# Design review: a minibinder against a fish CTLA-2-alpha-like protein

The target is a CTLA-2-alpha-like protein from ray-finned fish (Actinopterygii), possibly a single domain of it.

Target sequence: MASRSTLSPRPRDPSLDSAWTEWKTKHEKQYKTEEEENFRRILWEDNLRWIEQHNKEYSEGKHTYTKGLNHFSDLTKEELSKIC

Starting binder, 93 residues: GDLDDRDRRRLRRLLRRNAPFLSDILDEIDDDDEDDDEDDDDVFFRFINIVAQLSENNEDDISPEAKEEYRREVKEKLKSKSVRRRIKRLLTD

The site centres on a target loop running from H63 to L75 and the following helix, which carries K77, L80, S81 and I83. Target W50 and the terminal C84 also take part. All structures and binding outcomes here are computed predictions, not measurements.

Each mutant carries one or more swaps in the binder and is compared with the incumbent, the best design so far.

## 1. R10→I + E65→A

In binder helix 1, R10 hydrogen-bonds to target H71 and lies against it. In helix 3, E65 meets target T64 through packing and a backbone hydrogen bond. The mutant scores above the starting design and becomes the incumbent.

I10 still rests on H71, A65 only grazes T64, and binder R6 gains a salt bridge to target E28 and a hydrogen bond to the target H27 backbone. Removing a neighbouring positive charge may help R6 settle, though neither swap is isolated.

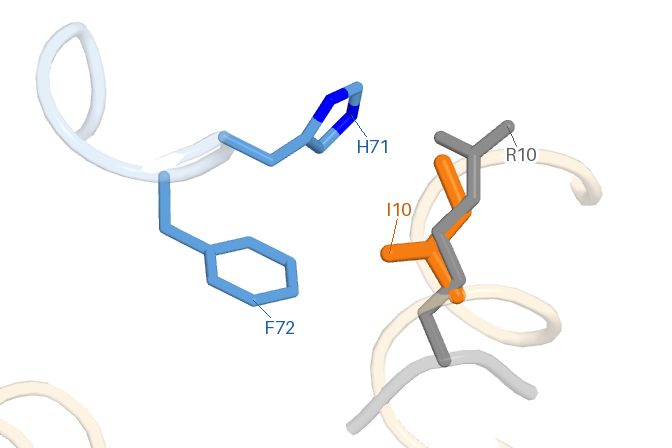
R10→I beside target H71 and F72, with the old side chain gray, the new one orange and target residues blue. The close-ups each come from a single predicted structure, whose polar contacts are dashed; the description keeps to bonds found in a majority of the models.

## 2. D40→P + Q53→D + R86→K

In helix 2, D40 has no lasting target contact, while Q53 lies against target T66 and K67 and hydrogen-bonds to the G68 backbone. R86, in helix 4, bonds to target S81 and touches C84. The result is a predicted gain, and all three swaps carry forward.

D53 keeps the backbone bond and adds a salt bridge to K67. K86 touches S81 and C84, and P40 stays out of the interface. The new charge pair is a plausible contributor.

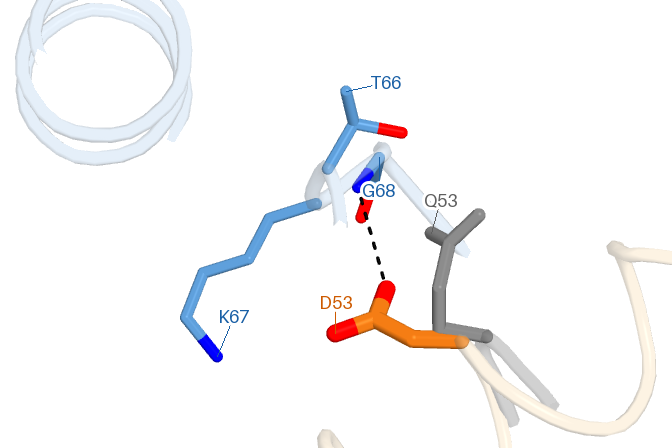
Q53→D with target T66, K67 and G68.

## 3. R8→N + L11→N + E69→D

In helix 1, R8 contacts target I83 and bonds to its backbone, and L11 nestles against target F72 and I83. E69, in helix 3, bonds to target T64 and touches Y65. The calculation strongly disfavors this mutant, so the incumbent stays.

N8 shifts to target C84, N11 loses F72, and D69 keeps both partners. Placing a polar amide in a hydrophobic patch at position 11 is a likely cost, although the other swaps may share the blame.

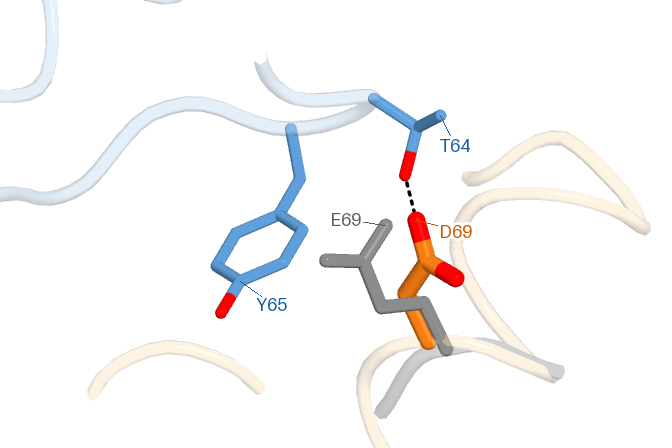
E69→D with target T64 and Y65.

## 4. E56→R

E56 sits in helix 2 without a regular partner on the target. The mutant is predicted to bind more tightly and takes over as incumbent.

R56 reaches target K67 and G68, while binder I10 gains target F72 and binder A65 gains target T64. The long side chain probably helps by covering more of the loop, since it forms no salt bridge with the target.

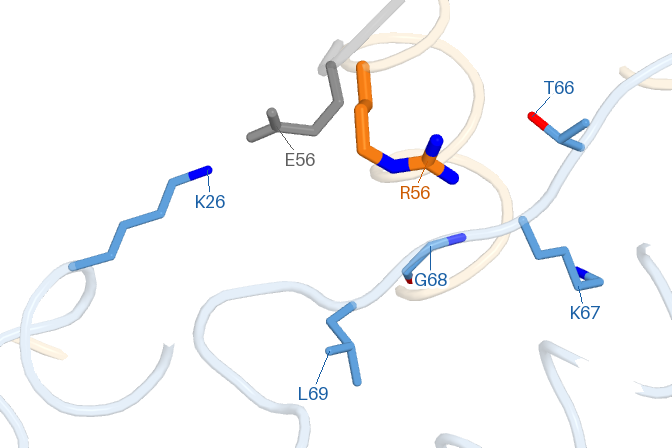
E56→R with target K26, T66, K67, G68 and L69.

## 5. D53→H + E73→M + K86→E

D53 pairs with target K67, E73 in helix 3 hydrogen-bonds to target Y65, and K86 contacts target S81 and C84. A large predicted loss follows, and the swaps are dropped.

The binder cannot be placed reliably, so its new contacts are unknown. Giving up the salt bridge and the Y65 bond together may loosen its hold on the loop.

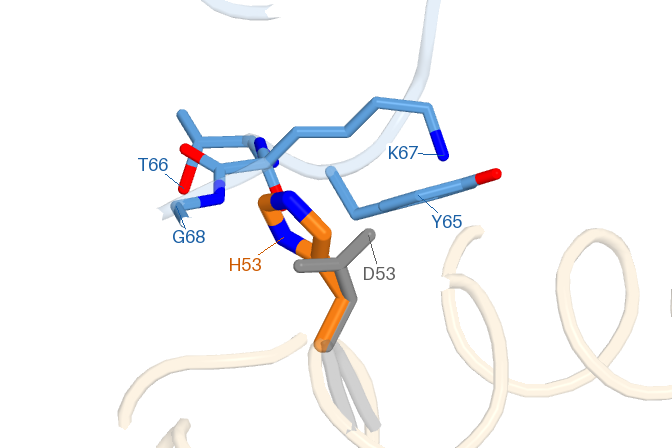
D53→H laid onto the earlier design's pose, with target Y65, T66, K67 and G68.

## 6. D7→L + K86→Q + L90→W

D7, in helix 1, hydrogen-bonds to target H71 and touches I83. In helix 4, K86 bonds to target S81, and both it and L90 touch target C84. This mutant scores below the incumbent and is set aside.

L7 lies against target H71, F72 and I83, while Q86 and W90 stay on C84. The hydrogen bonds from positions 7 and 86 are gone, as is the contact of binder L11 with I83. Extra hydrophobic bulk apparently does not repay those losses.

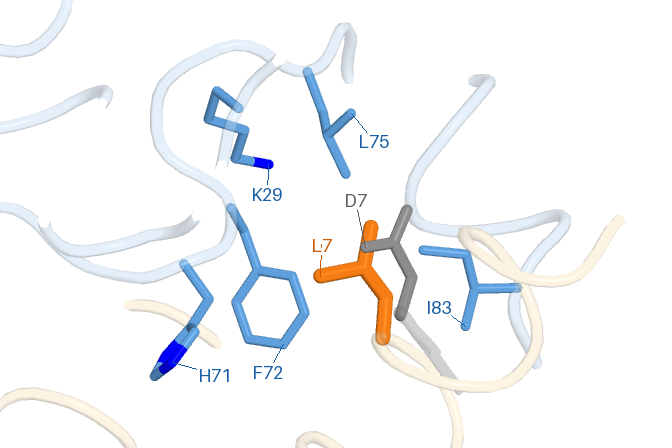
D7→L with target K29, H71, F72, L75 and I83.

## 7. D53→R + E69→I + E73→R

These three binder acids face the target loop: D53 at K67 and G68, E69 at T64 and Y65, and E73 at Y65. The mutant is predicted to bind far more weakly, leaving the incumbent in place.

No trustworthy arrangement of the complex emerges. Two arginines near K67 could repel it, and an isoleucine side chain cannot hydrogen-bond to T64, but the individual costs cannot be separated.

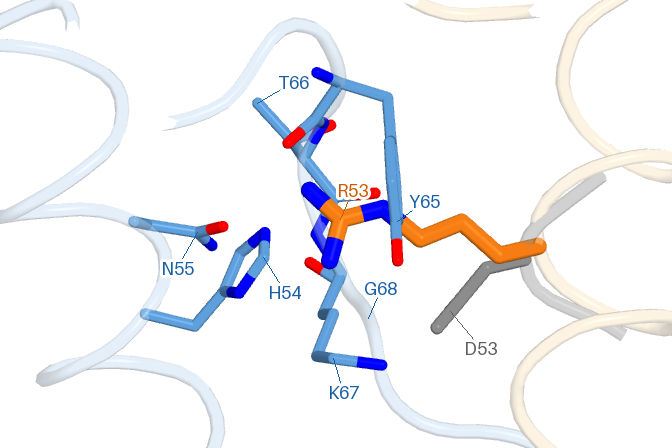
D53→R laid onto the earlier design's pose, with target H54, N55 and Y65 through G68.

## 8. R6→Y + Y70→K

R6, in helix 1, pairs with target E28 and bonds to the H27 backbone. Y70, in helix 3, leans on target Y65. Together the swaps are predicted to diminish binding, and neither is kept.

Y6 hydrogen-bonds to E28 and touches target H71, and K70 remains against Y65. Binder A65 and E69 each lose a contact with target T64. The cost may lie in the missing salt bridge, a less settled helix 3, or both.

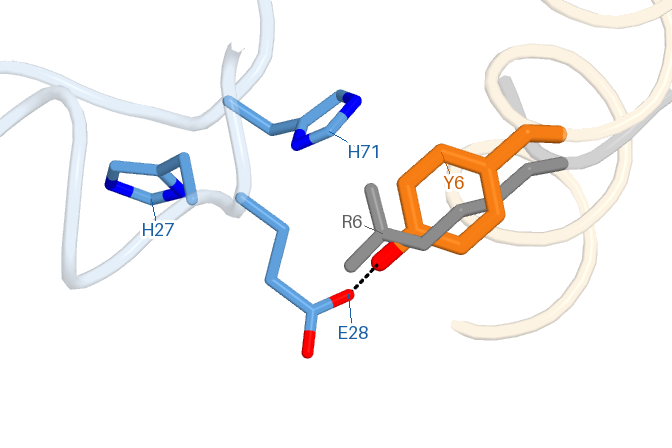
R6→Y with target H27, E28 and H71.

## 9. F44→I + N57→G + E73→A

F44, in helix 2, covers target L80, S81 and C84. The binder loop residue N57 bonds to the target T66 backbone, and E73 bonds to target Y65. The mutant scores about level with the incumbent, which stays.

I44 retains S81 and C84, G57 has no persistent contact, and A73 only brushes Y65. The aromatic ring and both hydrogen bonds seem dispensable, unless gains such as binder F45 reaching target W50 offset their loss.

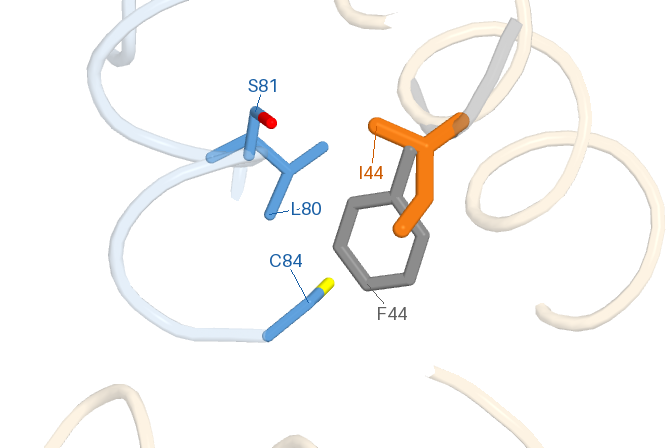
F44→I with target L80, S81 and C84.

## 10. I10→Q

I10 lies against the rings of target H71 and F72. Predicted binding is essentially unchanged, and isoleucine is retained.

Q10 touches the same rings. Binder D7 gains a salt bridge to target K29, while binder R6 loses its bond to target H27. Position 10 evidently does not require a strictly hydrophobic side chain.

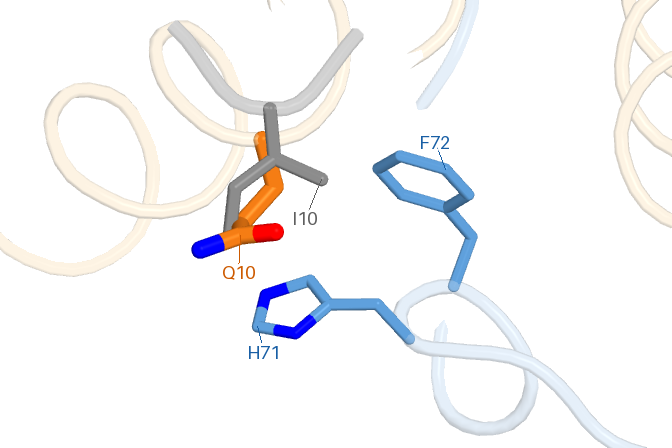
I10→Q with target H71 and F72.

## 11. F44→V + N57→E

F44 spans target L80, S81 and C84, and N57 bonds to the backbone of target T66. The calculation favors this mutant, making it the incumbent.

V44 touches only S81, and E57 scarcely reaches target Y65. Binder F45 gains target W50, and binder D42 replaces D39 as the salt-bridge partner of target K77. The swapped residues' own contacts do not explain the gain, though helix 2 may sit better after the combined change.

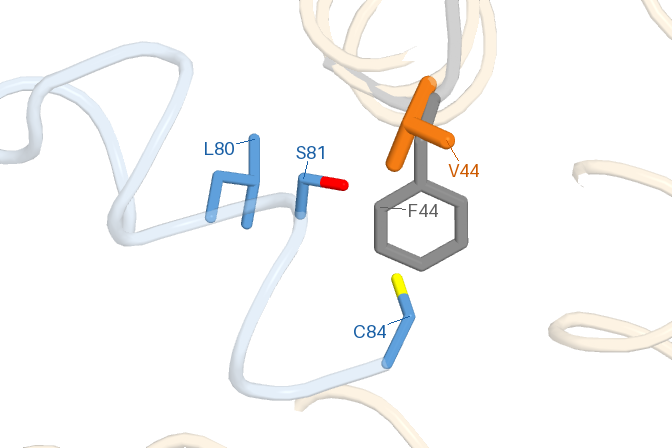
F44→V with target L80, S81 and C84.

## 12. D53→Q

D53 touches target Y65, forms a salt bridge with K67 and bonds to the G68 backbone. Restoring the original glutamine brings a predicted loss, so aspartate stays.

Q53 hydrogen-bonds to target T66 and G68 but cannot pair with the charge of K67, and binder A65 and E69 lose their packing against target T64. This single swap suggests that the salt bridge is worth more here than added neutral hydrogen bonds.

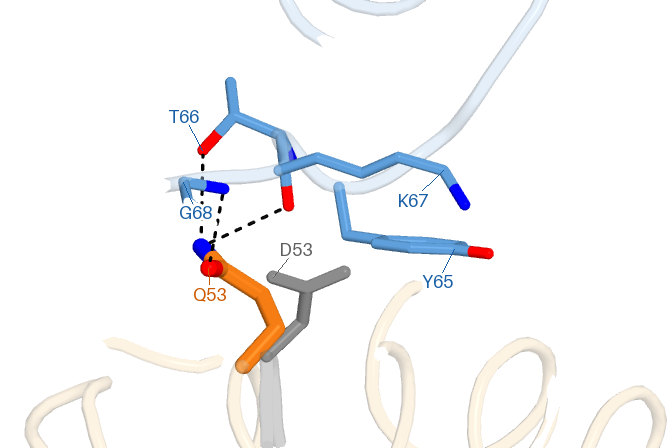
D53→Q with target Y65, T66, K67 and G68.

## 13. D53→T + E73→D

D53 holds target K67 and the G68 backbone, while E73 bonds to target Y65. The mutant scores far below the incumbent and is discarded.

T53 hydrogen-bonds to K67 but loses G68. D73 keeps Y65 and forms its own salt bridge to K67, while binder D41 loses target S81. Pairing K67 from another position does not rescue the design, which suggests that the placement of the acid matters.

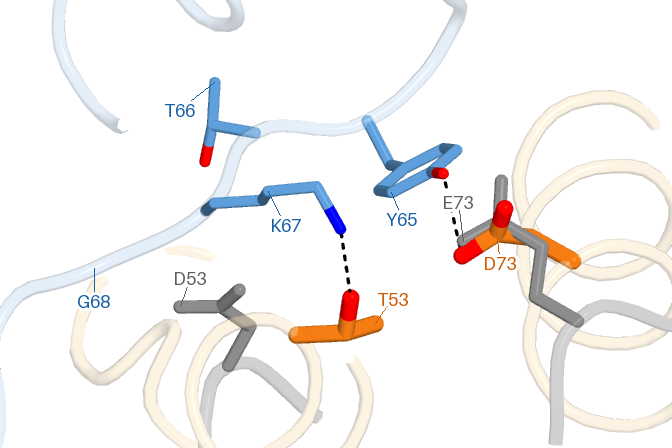
D53→T + E73→D with target Y65, T66, K67 and G68.

## 14. D4→I + D42→Q

D4, in helix 1, only skims target I83, and D42, in helix 2, pairs with target K77. The calculation finds little difference, and the incumbent stands.

I4 remains peripheral. Q42 touches K77 without a salt bridge, but binder D39 resumes that pairing, probably compensating for the missing charge.

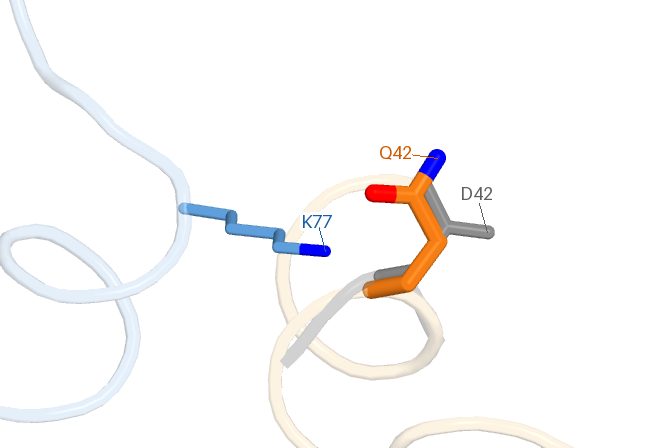
D42→Q with target K77.

## 15. D42→E + Y70→F

D42 forms a salt bridge with target K77, and Y70 rests on target Y65. Predicted binding holds about steady, and the swaps are not adopted.

E42 keeps the salt bridge, joined by binder D39, and F70 keeps the ring contact. Neither the length of the acid nor the tyrosine hydroxyl appears important.

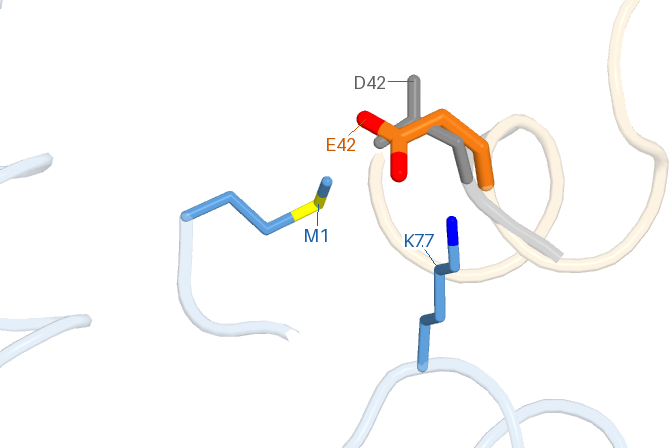
D42→E with target M1 and K77.

## 16. A66→V

A66, in helix 3, sits against target T64. The mutant scores on a par with the incumbent and does not replace it.

V66 touches the same threonine, while binder A65 loses it, and target K77 switches from binder D42 to D39. There seems to be room for valine but no new partner for it.

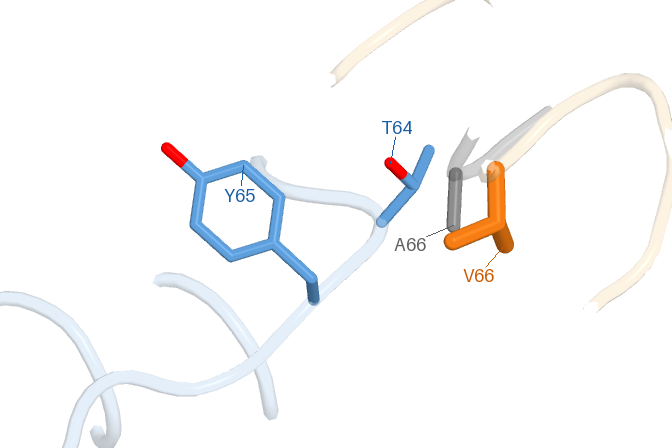
A66→V with target T64 and Y65.

## 17. D4→Y + F45→T

D4 makes marginal contact with target I83, while F45, in helix 2, lies against target W50 and K77. No clear change in binding is predicted, and the incumbent remains.

Y4 bonds to target E79 and packs against it and I83. T45 touches target K77 and L80, but both it and binder N49 lose W50. A gain at one position may mask a loss at the other.

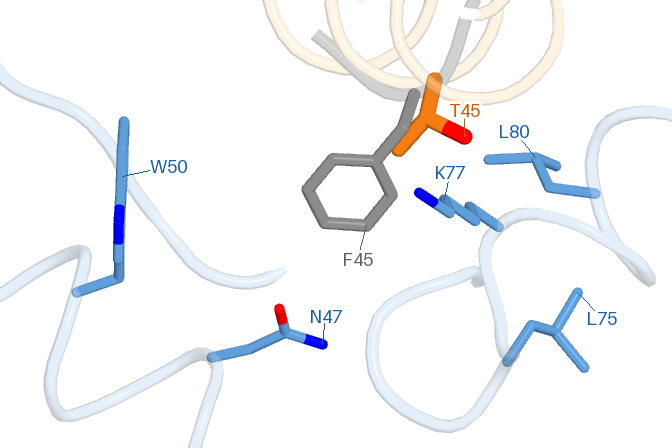
F45→T with target N47, W50, L75, K77 and L80.

## The best design and what the target favors

Mutant 11 is the best overall and scores far above the starting design. It carries R10→I + D40→P + F44→V + Q53→D + E56→R + N57→E + E65→A + R86→K, and its interface is predicted with confidence.

Final sequence: GDLDDRDRRILRRLLRRNAPFLSDILDEIDDDDEDDDEDPDDVVFRFINIVADLSRENEDDISPAAKEEYRREVKEKLKSKSVRRKIKRLLTD

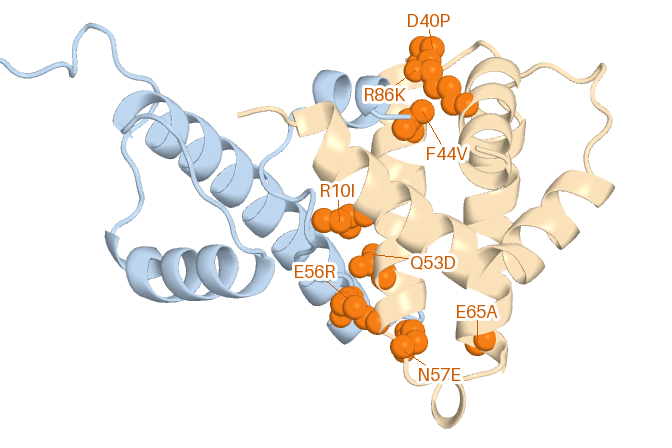
The final complex, with the target pale blue, the binder pale orange and side chains that differ from the start as orange spheres.

Along the target loop, the predictions favor aspartate at binder position 53, where it engages both target K67 and the G68 backbone. They also favor arginine over glutamate at 56, which in the final model bonds to the target T66 backbone. Single swaps support both choices. Binder E69 and an aromatic ring at 70 cover target T64 and Y65, though the case for keeping them rests on combined swaps.

In helix 1, similarly indirect evidence favors R6 opposite target E28, D7 bonded to target H71, and hydrophobic L11 against target F72 and I83. Binder I48, N49 and A52 contact target F72, L80, W50 and N70 between them, but are untested. An acid at binder 39 or 42 appears sufficient for target K77, and valine is large enough at 44. Positions 4, 10 and 66 tolerate the alternatives tried.

The predictions argue against replacing D53 with a neutral or basic residue, even when it adds hydrogen bonds. With less certainty, they also discourage making position 11 polar, or exchanging the charged contacts at 6 and 7 for aromatic or hydrophobic bulk.